User: The target is the phage gp6-like head-tail connector protein from Enterococcus cecorum: MNKGMNLPERLKFCLEATIFKKTDEETLDILRKLQTDNTIVSIGKIPVHDFATAALIYLNVISYDENCTENTDYLLEVYTGFKKDYENGTLNL

The starting design is a 64-residue minibinder: SEESSSEARALLLEAAILAYGPGPEEIRREIEELLERARDPEIIEAAREAKRLIEARLERRRRQ

Computed backbone of the complex, before any changes:
Amino acid sequence: MNKGMNLPERLKFCLEATIFKKTDEETLDILRKLQTDNTIVSIGKIPVHDFATAALIYLNVISYDENCTENTDYLLEVYTGFKKDYENGTLNL
Amino acid sequence: SEESSSEARALLLEAAILAYGPGPEEIRREIEELLERARDPEIIEAAREAKRLIEARLERRRRQ
């Protein structure tokens, strides 16, 4: 039986953590594991570890200055915009 | 199958996530390329919906 998350599930995990402001230990442990995931999203060419790092920055768990990557600014904009549409009821998760 | 349905939803989610970034036109082009090659009906349908979502997002950005 497969116990891991597939690529879309890993992306959804990062997204849900940012939307729901999840900073419990279980969530953070998973995000930190995702920080070592070198899988590249087939659309957009962004590795999973950058999604996870940006999520941790967005949640204020780690600092921008010490952890930002080339994709951090893009992904912070993505998380901000996605959360806004979720709060407006225009997005279903 | 449930795996194909899950992959189709994931593709739509992936496109929706990336469309909020600064390069939604590039994401649209990648989806258009996928539609030329895709054979799984569930993937084709998800890619078409993702394209509609991105086009709507581009129109909203244009009005801003």
């Amino acid at each position: 039986m497969n116990k891991g998350m597939n690529l879309p599930e890993r992306l959804k995990f990062c997204l849900e953590a940012t939307i729901f402001k999840k900073t419990d230990e279980e969530t953070l442990d998973i995000l930190r594991k995702l920080q070592t995931d070198n899988t590249i999203v087939s659309i957009g060419k962004i590795p999973v570890h950058d999604f996870a790092t940006a999520a941790l920055i967005y949640l204020n768990v780690i600092s921008y200055d010490e952890n930002c990557t080339e994709n951090t600014d893009y992904l912070l904009e993505v998380y901000t915009g996605f959360k806004k549409d979720y709060e407006n009821g225009t997005l279903n998760l | 199958s449930e795996e194909s349905s899950s992959e189709a939803r994931a593709l739509l989610l992936e496109a929706a996530i990336l469309a909020y970034g600064p390069g939604p036109e590039e994401i649209r082009r990648e989806i258009e390329e996928l539609l030329e090659r895709a054979r799984d009906p569930e993937i084709i349908e998800a890619a078409r919906e993702a394209k509609r979502l991105i086009e709507a997002r581009l129109e909203r950005r244009r009005r801003q």

Where is the site?

Expert: It spans helical target residues, including Pro8, Leu15, Tyr74, Val78, Phe82 and Asp85, and the target loops Val41 to Ile46 and Thr90 to Leu93. All structures and outcomes here are computed, not measured.

User: Is binding worse or better with the binder mutations tyrosine 20 to arginine and alanine 56 to glutamate?

Expert: The starting design has no reliable placement on the target, so its contacts are unknown. Predicted binding is about the same. The variant is also unplaced, and the start remains the working design.

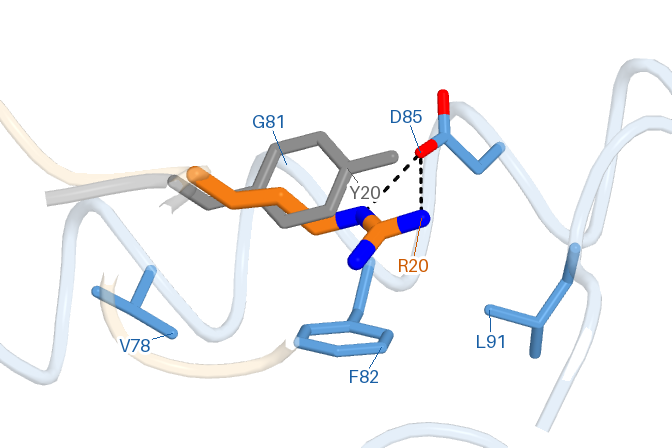
Tyrosine 20 to arginine near target Phe82 and Asp85, with the old side chain gray, the new orange and target residues blue. Only one of the repeated predictions is pictured each time, with dashes for its possible hydrogen bonds; a bond that most other predictions lack is treated as absent in the text.

User: Is alanine 10 to valine, glutamate 14 to tyrosine and glutamate 30 to leucine an upgrade or a downgrade?

Expert: A predicted downgrade. These mutations in helices 1 and 2 yield no trustworthy complex to explain why.

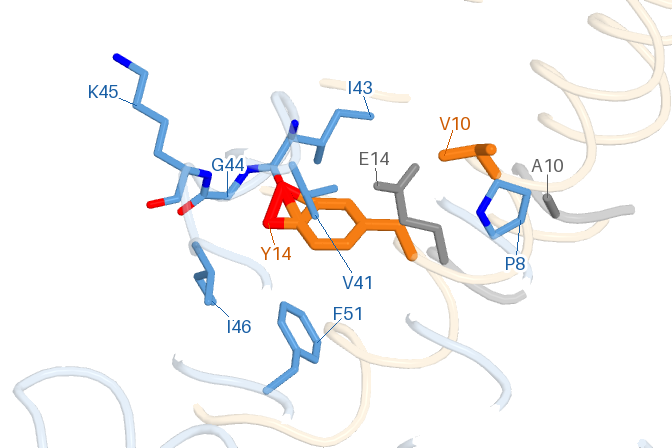
Glutamate 14 to tyrosine and alanine 10 to valine, near target Pro8 and Ile43.

User: Does binding hold up under glutamate 14 to tyrosine, leucine 18 to lysine and tyrosine 20 to alanine, all in helix 1?

Expert: No, it is predicted to weaken, and the placement stays uncertain.

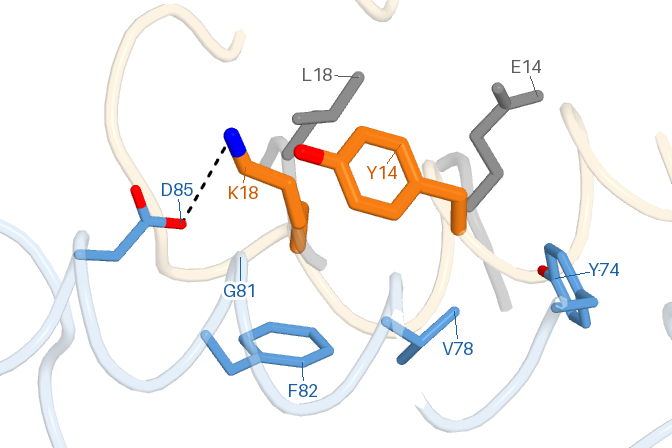
Glutamate 14 to tyrosine and leucine 18 to lysine near target Tyr74 and Val78, with the old binder overlaid on the new pose.

User: Does glutamate 14 to tyrosine lose affinity alongside proline 22 to phenylalanine in the loop and isoleucine 27 to tyrosine in helix 2?

Expert: Yes, predicted affinity falls. Every variant with binder Tyr14 so far fares worse, which casts suspicion on it without isolating it.

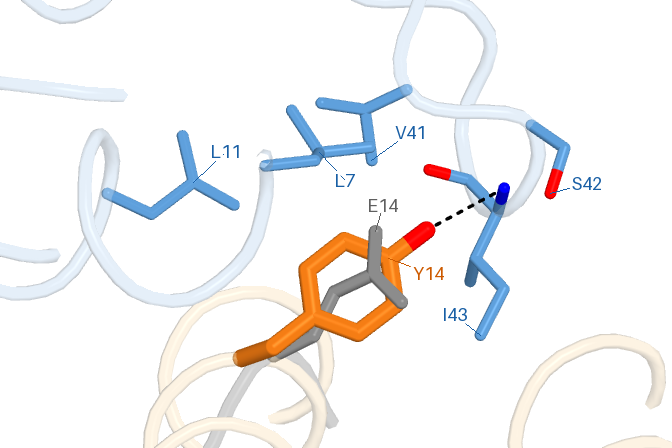
Glutamate 14 to tyrosine, near target Val41, Ser42 and Ile43.

User: Do alanine 56 to arginine and arginine 57 to methionine, in helix 3, improve recognition?

Expert: Yes, predicted recognition improves, and this becomes the working design. The binder now takes a definite position, but neither new residue touches the target consistently, so their contacts do not explain the gain.

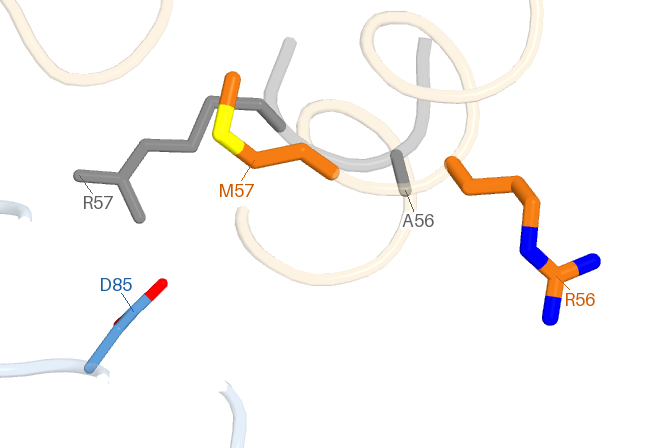
Arginine 57 to methionine and alanine 56 to arginine, near target Asp85.

User: Is leucine 13 to asparagine, tyrosine 20 to leucine and glutamate 30 to glutamine an improvement or a regression?

Expert: Binder Leu13 rests against target Pro8 and Lys12. Binder Tyr20 lies over target Gly81, Phe82 and Leu91 and hydrogen-bonds to Asp85, while binder Glu30 bonds to the target's Gly44 backbone. The prediction is a large regression, with no dependable docking. Losing nonpolar surface, the tyrosine hydroxyl or the charge could each contribute.

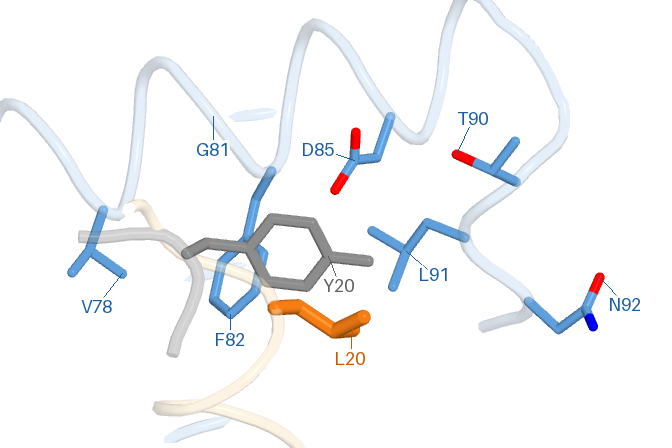
Tyrosine 20 to leucine, near target Phe82, Asp85 and Leu91.

User: Is binding worse or better with isoleucine 17 to leucine, glycine 23 to serine and leucine 53 to isoleucine?

Expert: Binder Ile17 touches target Leu15, Gly23 grazes target Tyr74, and Leu53 has no lasting contact. Predicted binding is far better, and all three mutations enter the working design.

Binder Leu17 reaches target Val78 and Phe82 as well as Leu15, perhaps because branching farther from the backbone suits this hydrophobic patch. Binder Ser23 still only grazes, while Ile53 meets target Asn92 and Leu93, its backbone hydrogen-bonding to Asn92. Binder Glu14 and Arg60 gain hydrogen bonds to target Ser42 and the Thr90 backbone, respectively. No single mutation can take the credit.

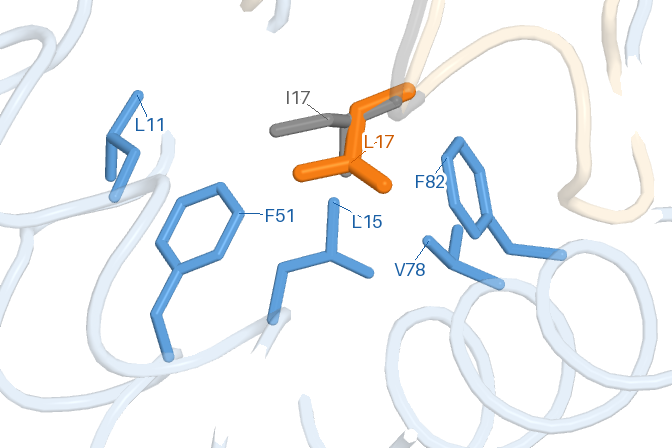
Isoleucine 17 to leucine, near target Leu15, Val78 and Phe82.

User: Is glycine 21 to arginine with serine 23 to valine an upgrade or a downgrade?

Expert: Both loop residues skim target Tyr74, and Gly21 also skims target Glu77 and Val78. This is a steep predicted downgrade, leaving no clear binding mode. The loop may need glycine's small size or flexibility.

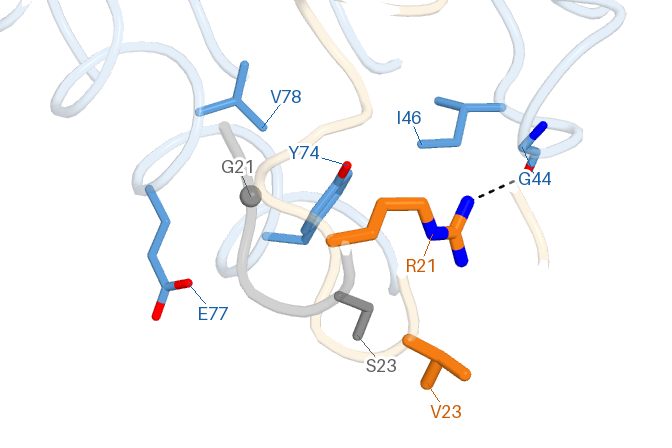
Glycine 21 to arginine and serine 23 to valine, near target Tyr74 and Glu77.

User: Does binding survive proline 22 to glutamate and glutamate 30 to threonine intact?

Expert: Binder Pro22 sits against target Tyr74 and Glu77, and Glu30 bonds to target Gly44. No, predicted binding weakens sharply and the placement becomes unreliable. The new glutamate may repel target Glu77, and threonine may be too short to keep the bond.

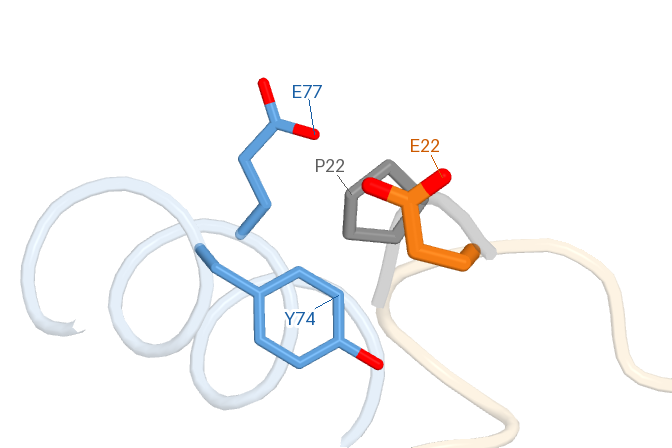
Proline 22 to glutamate, near target Tyr74 and Glu77.

User: Does leucine 18 to valine with arginine 56 to aspartate lose affinity?

Expert: Binder Leu18 nestles among target Ile43, Phe51 and Tyr74, and Arg56 hydrogen-bonds to target Asn92. Yes, much predicted affinity is lost, along with a credible complex. Both shorter side chains plausibly fail to reach their partners.

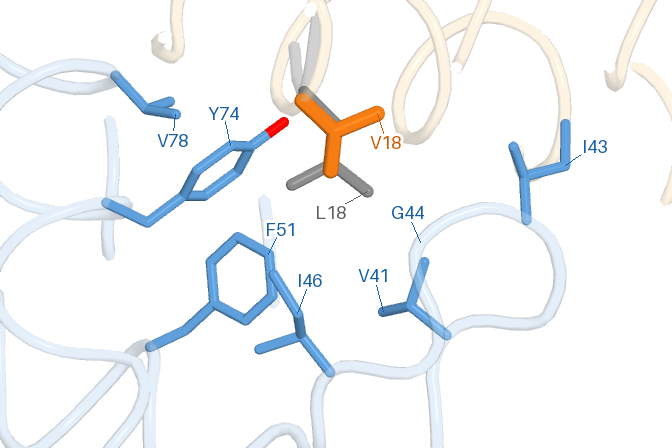
Leucine 18 to valine, near target Ile43, Phe51 and Tyr74.

User: Do glycine 21 to methionine and methionine 57 to leucine improve recognition?

Expert: Binder Gly21 lies lightly against the target, and Met57 leans on target Asn92. No, predicted recognition worsens greatly, with no settled placement. This again suggests that position 21 dislikes bulk, though the other mutation may contribute.

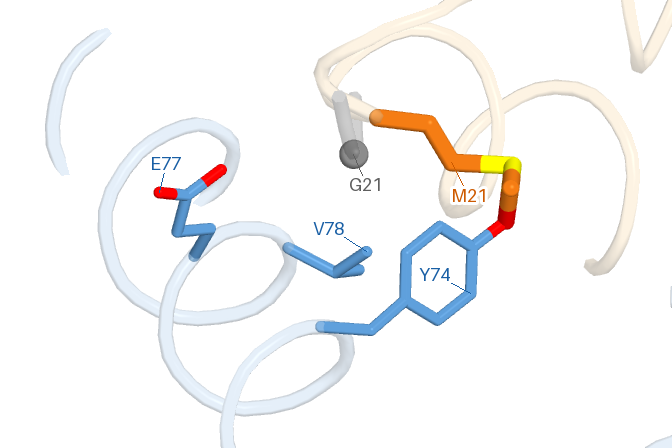
Glycine 21 to methionine, near target Tyr74, Glu77 and Val78.

User: Is proline 22 to leucine with arginine 56 to glutamine an improvement or a regression?

Expert: The proline contacts target Tyr74 and Glu77, the arginine target Asn92. A large regression is predicted, and docking becomes uncertain. Leucine is nonpolar too, so proline's rigidity may matter, as may arginine's reach.

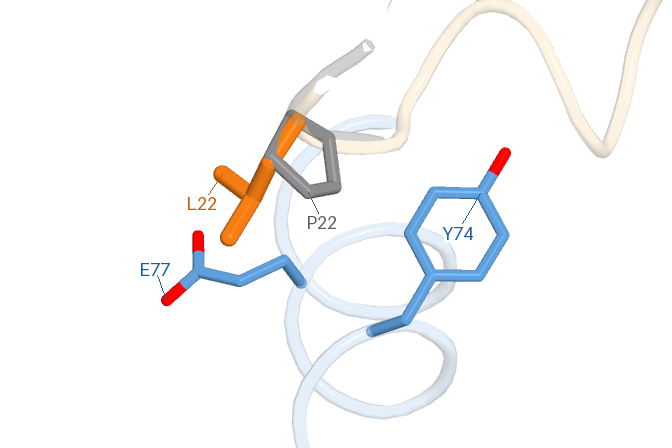
Proline 22 to leucine, near target Tyr74 and Glu77.

User: Is binding worse or better with proline 22 to tyrosine alone?

Expert: This replaces only the ring against target Tyr74 and Glu77. Predicted binding is far worse, without a defined interface. Proline probably shapes the turn after helix 1 in a way a bulky aromatic residue cannot.

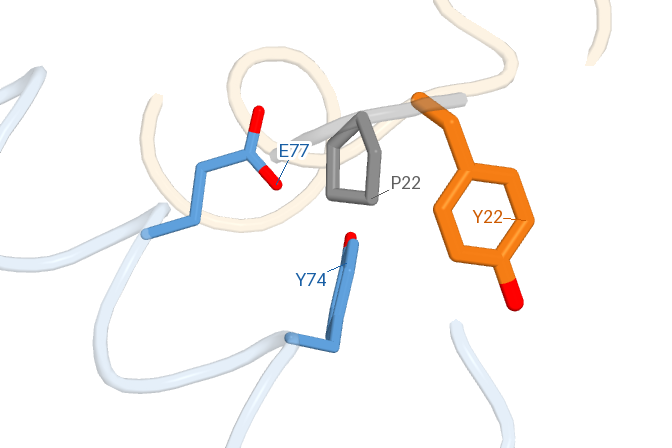
Proline 22 to tyrosine, near target Tyr74 and Glu77.

User: Is leucine 17 to isoleucine, tyrosine 20 to proline and glutamate 30 to arginine an upgrade or a downgrade?

Expert: Binder Leu17 and Tyr20 cover target Val78 and Phe82, and Glu30 holds target Gly44. It is a severe predicted downgrade, with no reliable fit. Proline cannot supply tyrosine's bond to target Asp85 and may distort the helix end, though all three mutations could hurt.

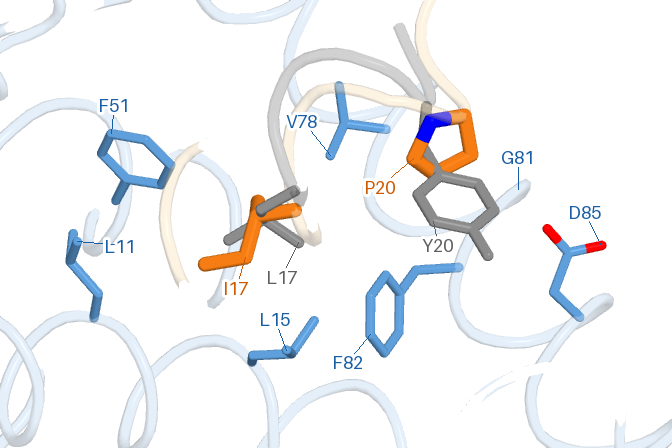
Tyrosine 20 to proline and leucine 17 to isoleucine, near target Leu15, Phe82 and Asp85.

User: Does binding survive proline 22 to lysine and arginine 56 to glutamate?

Expert: The old partners are again target Tyr74, Glu77 and Asn92. No, modelled binding weakens greatly, and the placement is lost. Any attraction between lysine and target Glu77 seems insufficient to offset the changes.

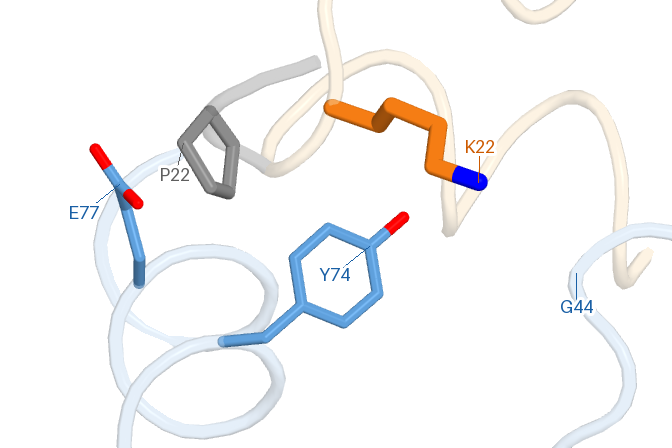
Proline 22 to lysine, near target Gly44, Tyr74 and Glu77.

User: Does leucine 18 to methionine, serine 23 to glutamate and arginine 56 to serine lose affinity?

Expert: The leucine contacts target Ile43, Phe51 and Tyr74, the serine brushes Tyr74, and the arginine bonds to Asn92. Yes, predicted affinity drops. Binder Met18 keeps target Tyr74 but trades Ile43 and Phe51 for Ile46, while binder Glu23 adds little and Ser56 makes no stable contact. Hydrogen bonds to target Ser42 and Thr90 also disappear, suggesting a looser hold on both target loops.

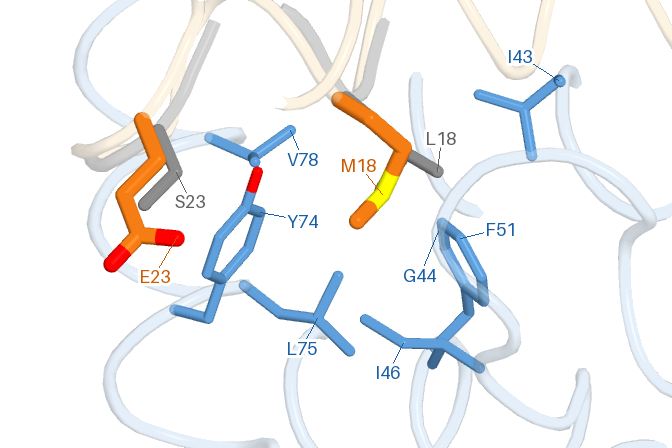
Leucine 18 to methionine and serine 23 to glutamate, near target Ile43, Ile46 and Tyr74.

User: Does isoleucine 53 to histidine improve recognition?

Expert: Binder Ile53 lies against target Asn92 and Leu93. No, predicted recognition worsens. Histidine touches both but loses the backbone hydrogen bond to Asn92. Binder Glu14 also loses its bond to target Ser42, and binder Leu18 leaves target Ile43, so the whole binder may shift.

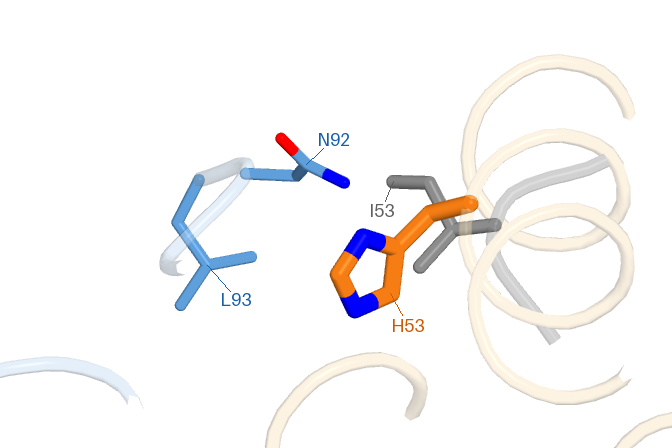
Isoleucine 53 to histidine, near target Asn92 and Leu93.

User: Is serine 4 to threonine an improvement or a regression?

Expert: Binder Ser4, early in helix 1, has no persistent target contact. The prediction is a large improvement, making this the working design. Thr4 also stays clear of the target. Elsewhere, binder Tyr20 and Arg56 gain hydrogen bonds to the backbones of target Asn92 and Leu93, respectively, while binder Ile53 loses touch with Leu93. Any effect appears indirect, and the contacts do not reveal its cause.

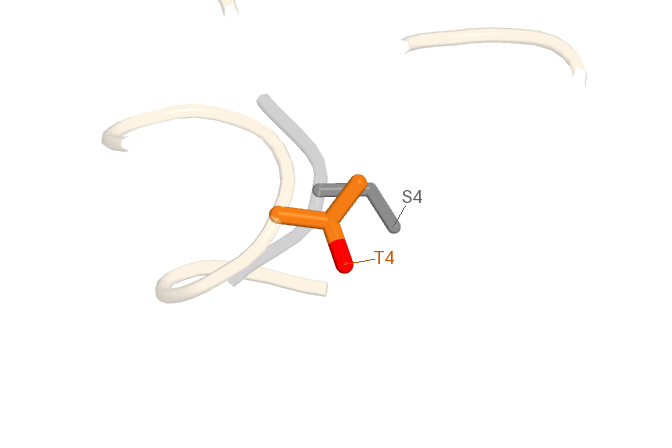
Serine 4 to threonine, with no target residue close enough to draw.

User: Is binding worse or better with tyrosine 20 to arginine, proline 22 to lysine and arginine 56 to glutamate?

Expert: The tyrosine covers target Val78, Gly81 and Phe82 and bonds to Asp85 and Asn92. The proline meets target Tyr74 and Glu77, and the arginine bonds to Leu93. Predicted binding is far worse, with no convincing complex, probably because several anchors go at once.

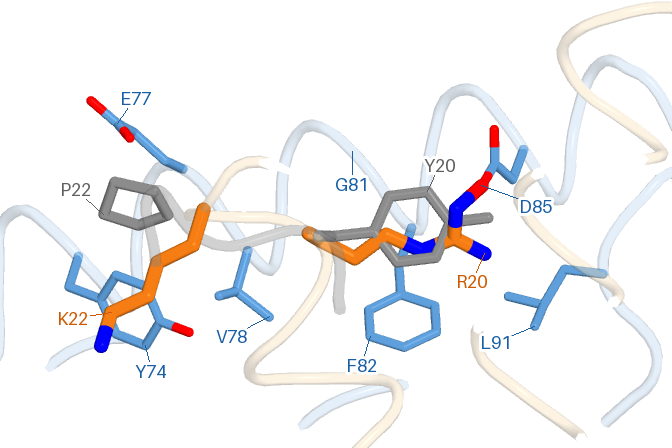
Tyrosine 20 to arginine and proline 22 to lysine, near target Tyr74, Phe82 and Asp85.

User: Which design comes out best?

Expert: The predictions favor the one carrying serine 4 to threonine, isoleucine 17 to leucine, glycine 23 to serine, leucine 53 to isoleucine, alanine 56 to arginine and arginine 57 to methionine. Its modelled interface is confident, and it fares far better than the start.

Its sequence is: SEETSSEARALLLEAALLAYGPSPEEIRREIEELLERARDPEIIEAAREAKRIIERMLERRRRQ

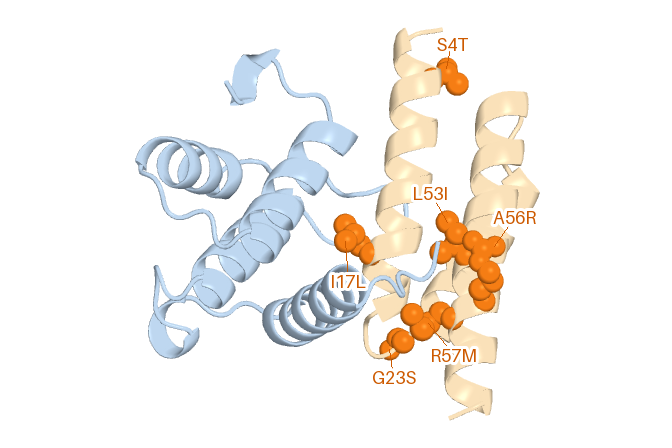
The final complex, with the target pale blue, the binder pale orange and side chains that differ from the start as orange spheres.

User: What does this target want from a binder?

Expert: The predictions favor a leucine-rich face on helix 1: Leu13 against target Pro8, Leu11 and Lys12, Leu17 against target Leu15, Val78 and Phe82, and Leu18 against target Ile43 and Tyr74. Binder Tyr20 adds a ring for packing and a hydroxyl suited to target Asp85, followed by a compact Gly21 and Pro22 turn.

Around that core, they favor polar side chains that reach the target's loop backbones: Glu14 and Glu30 for target Ser42 to Gly44, Arg56 for target Leu93, and Arg60 for target Thr90, with a salt bridge to Asp85. Binder Ile53 and Met57 meet target Asn92, and binder Thr4 is favored for unclear reasons.

They argue directly against tyrosine at binder position 22 and histidine at 53. Less certainly, because those mutations come in combinations, they disfavor tyrosine at 14, bulk at 21, and replacing binder Leu18, Tyr20, Glu30 or Arg56.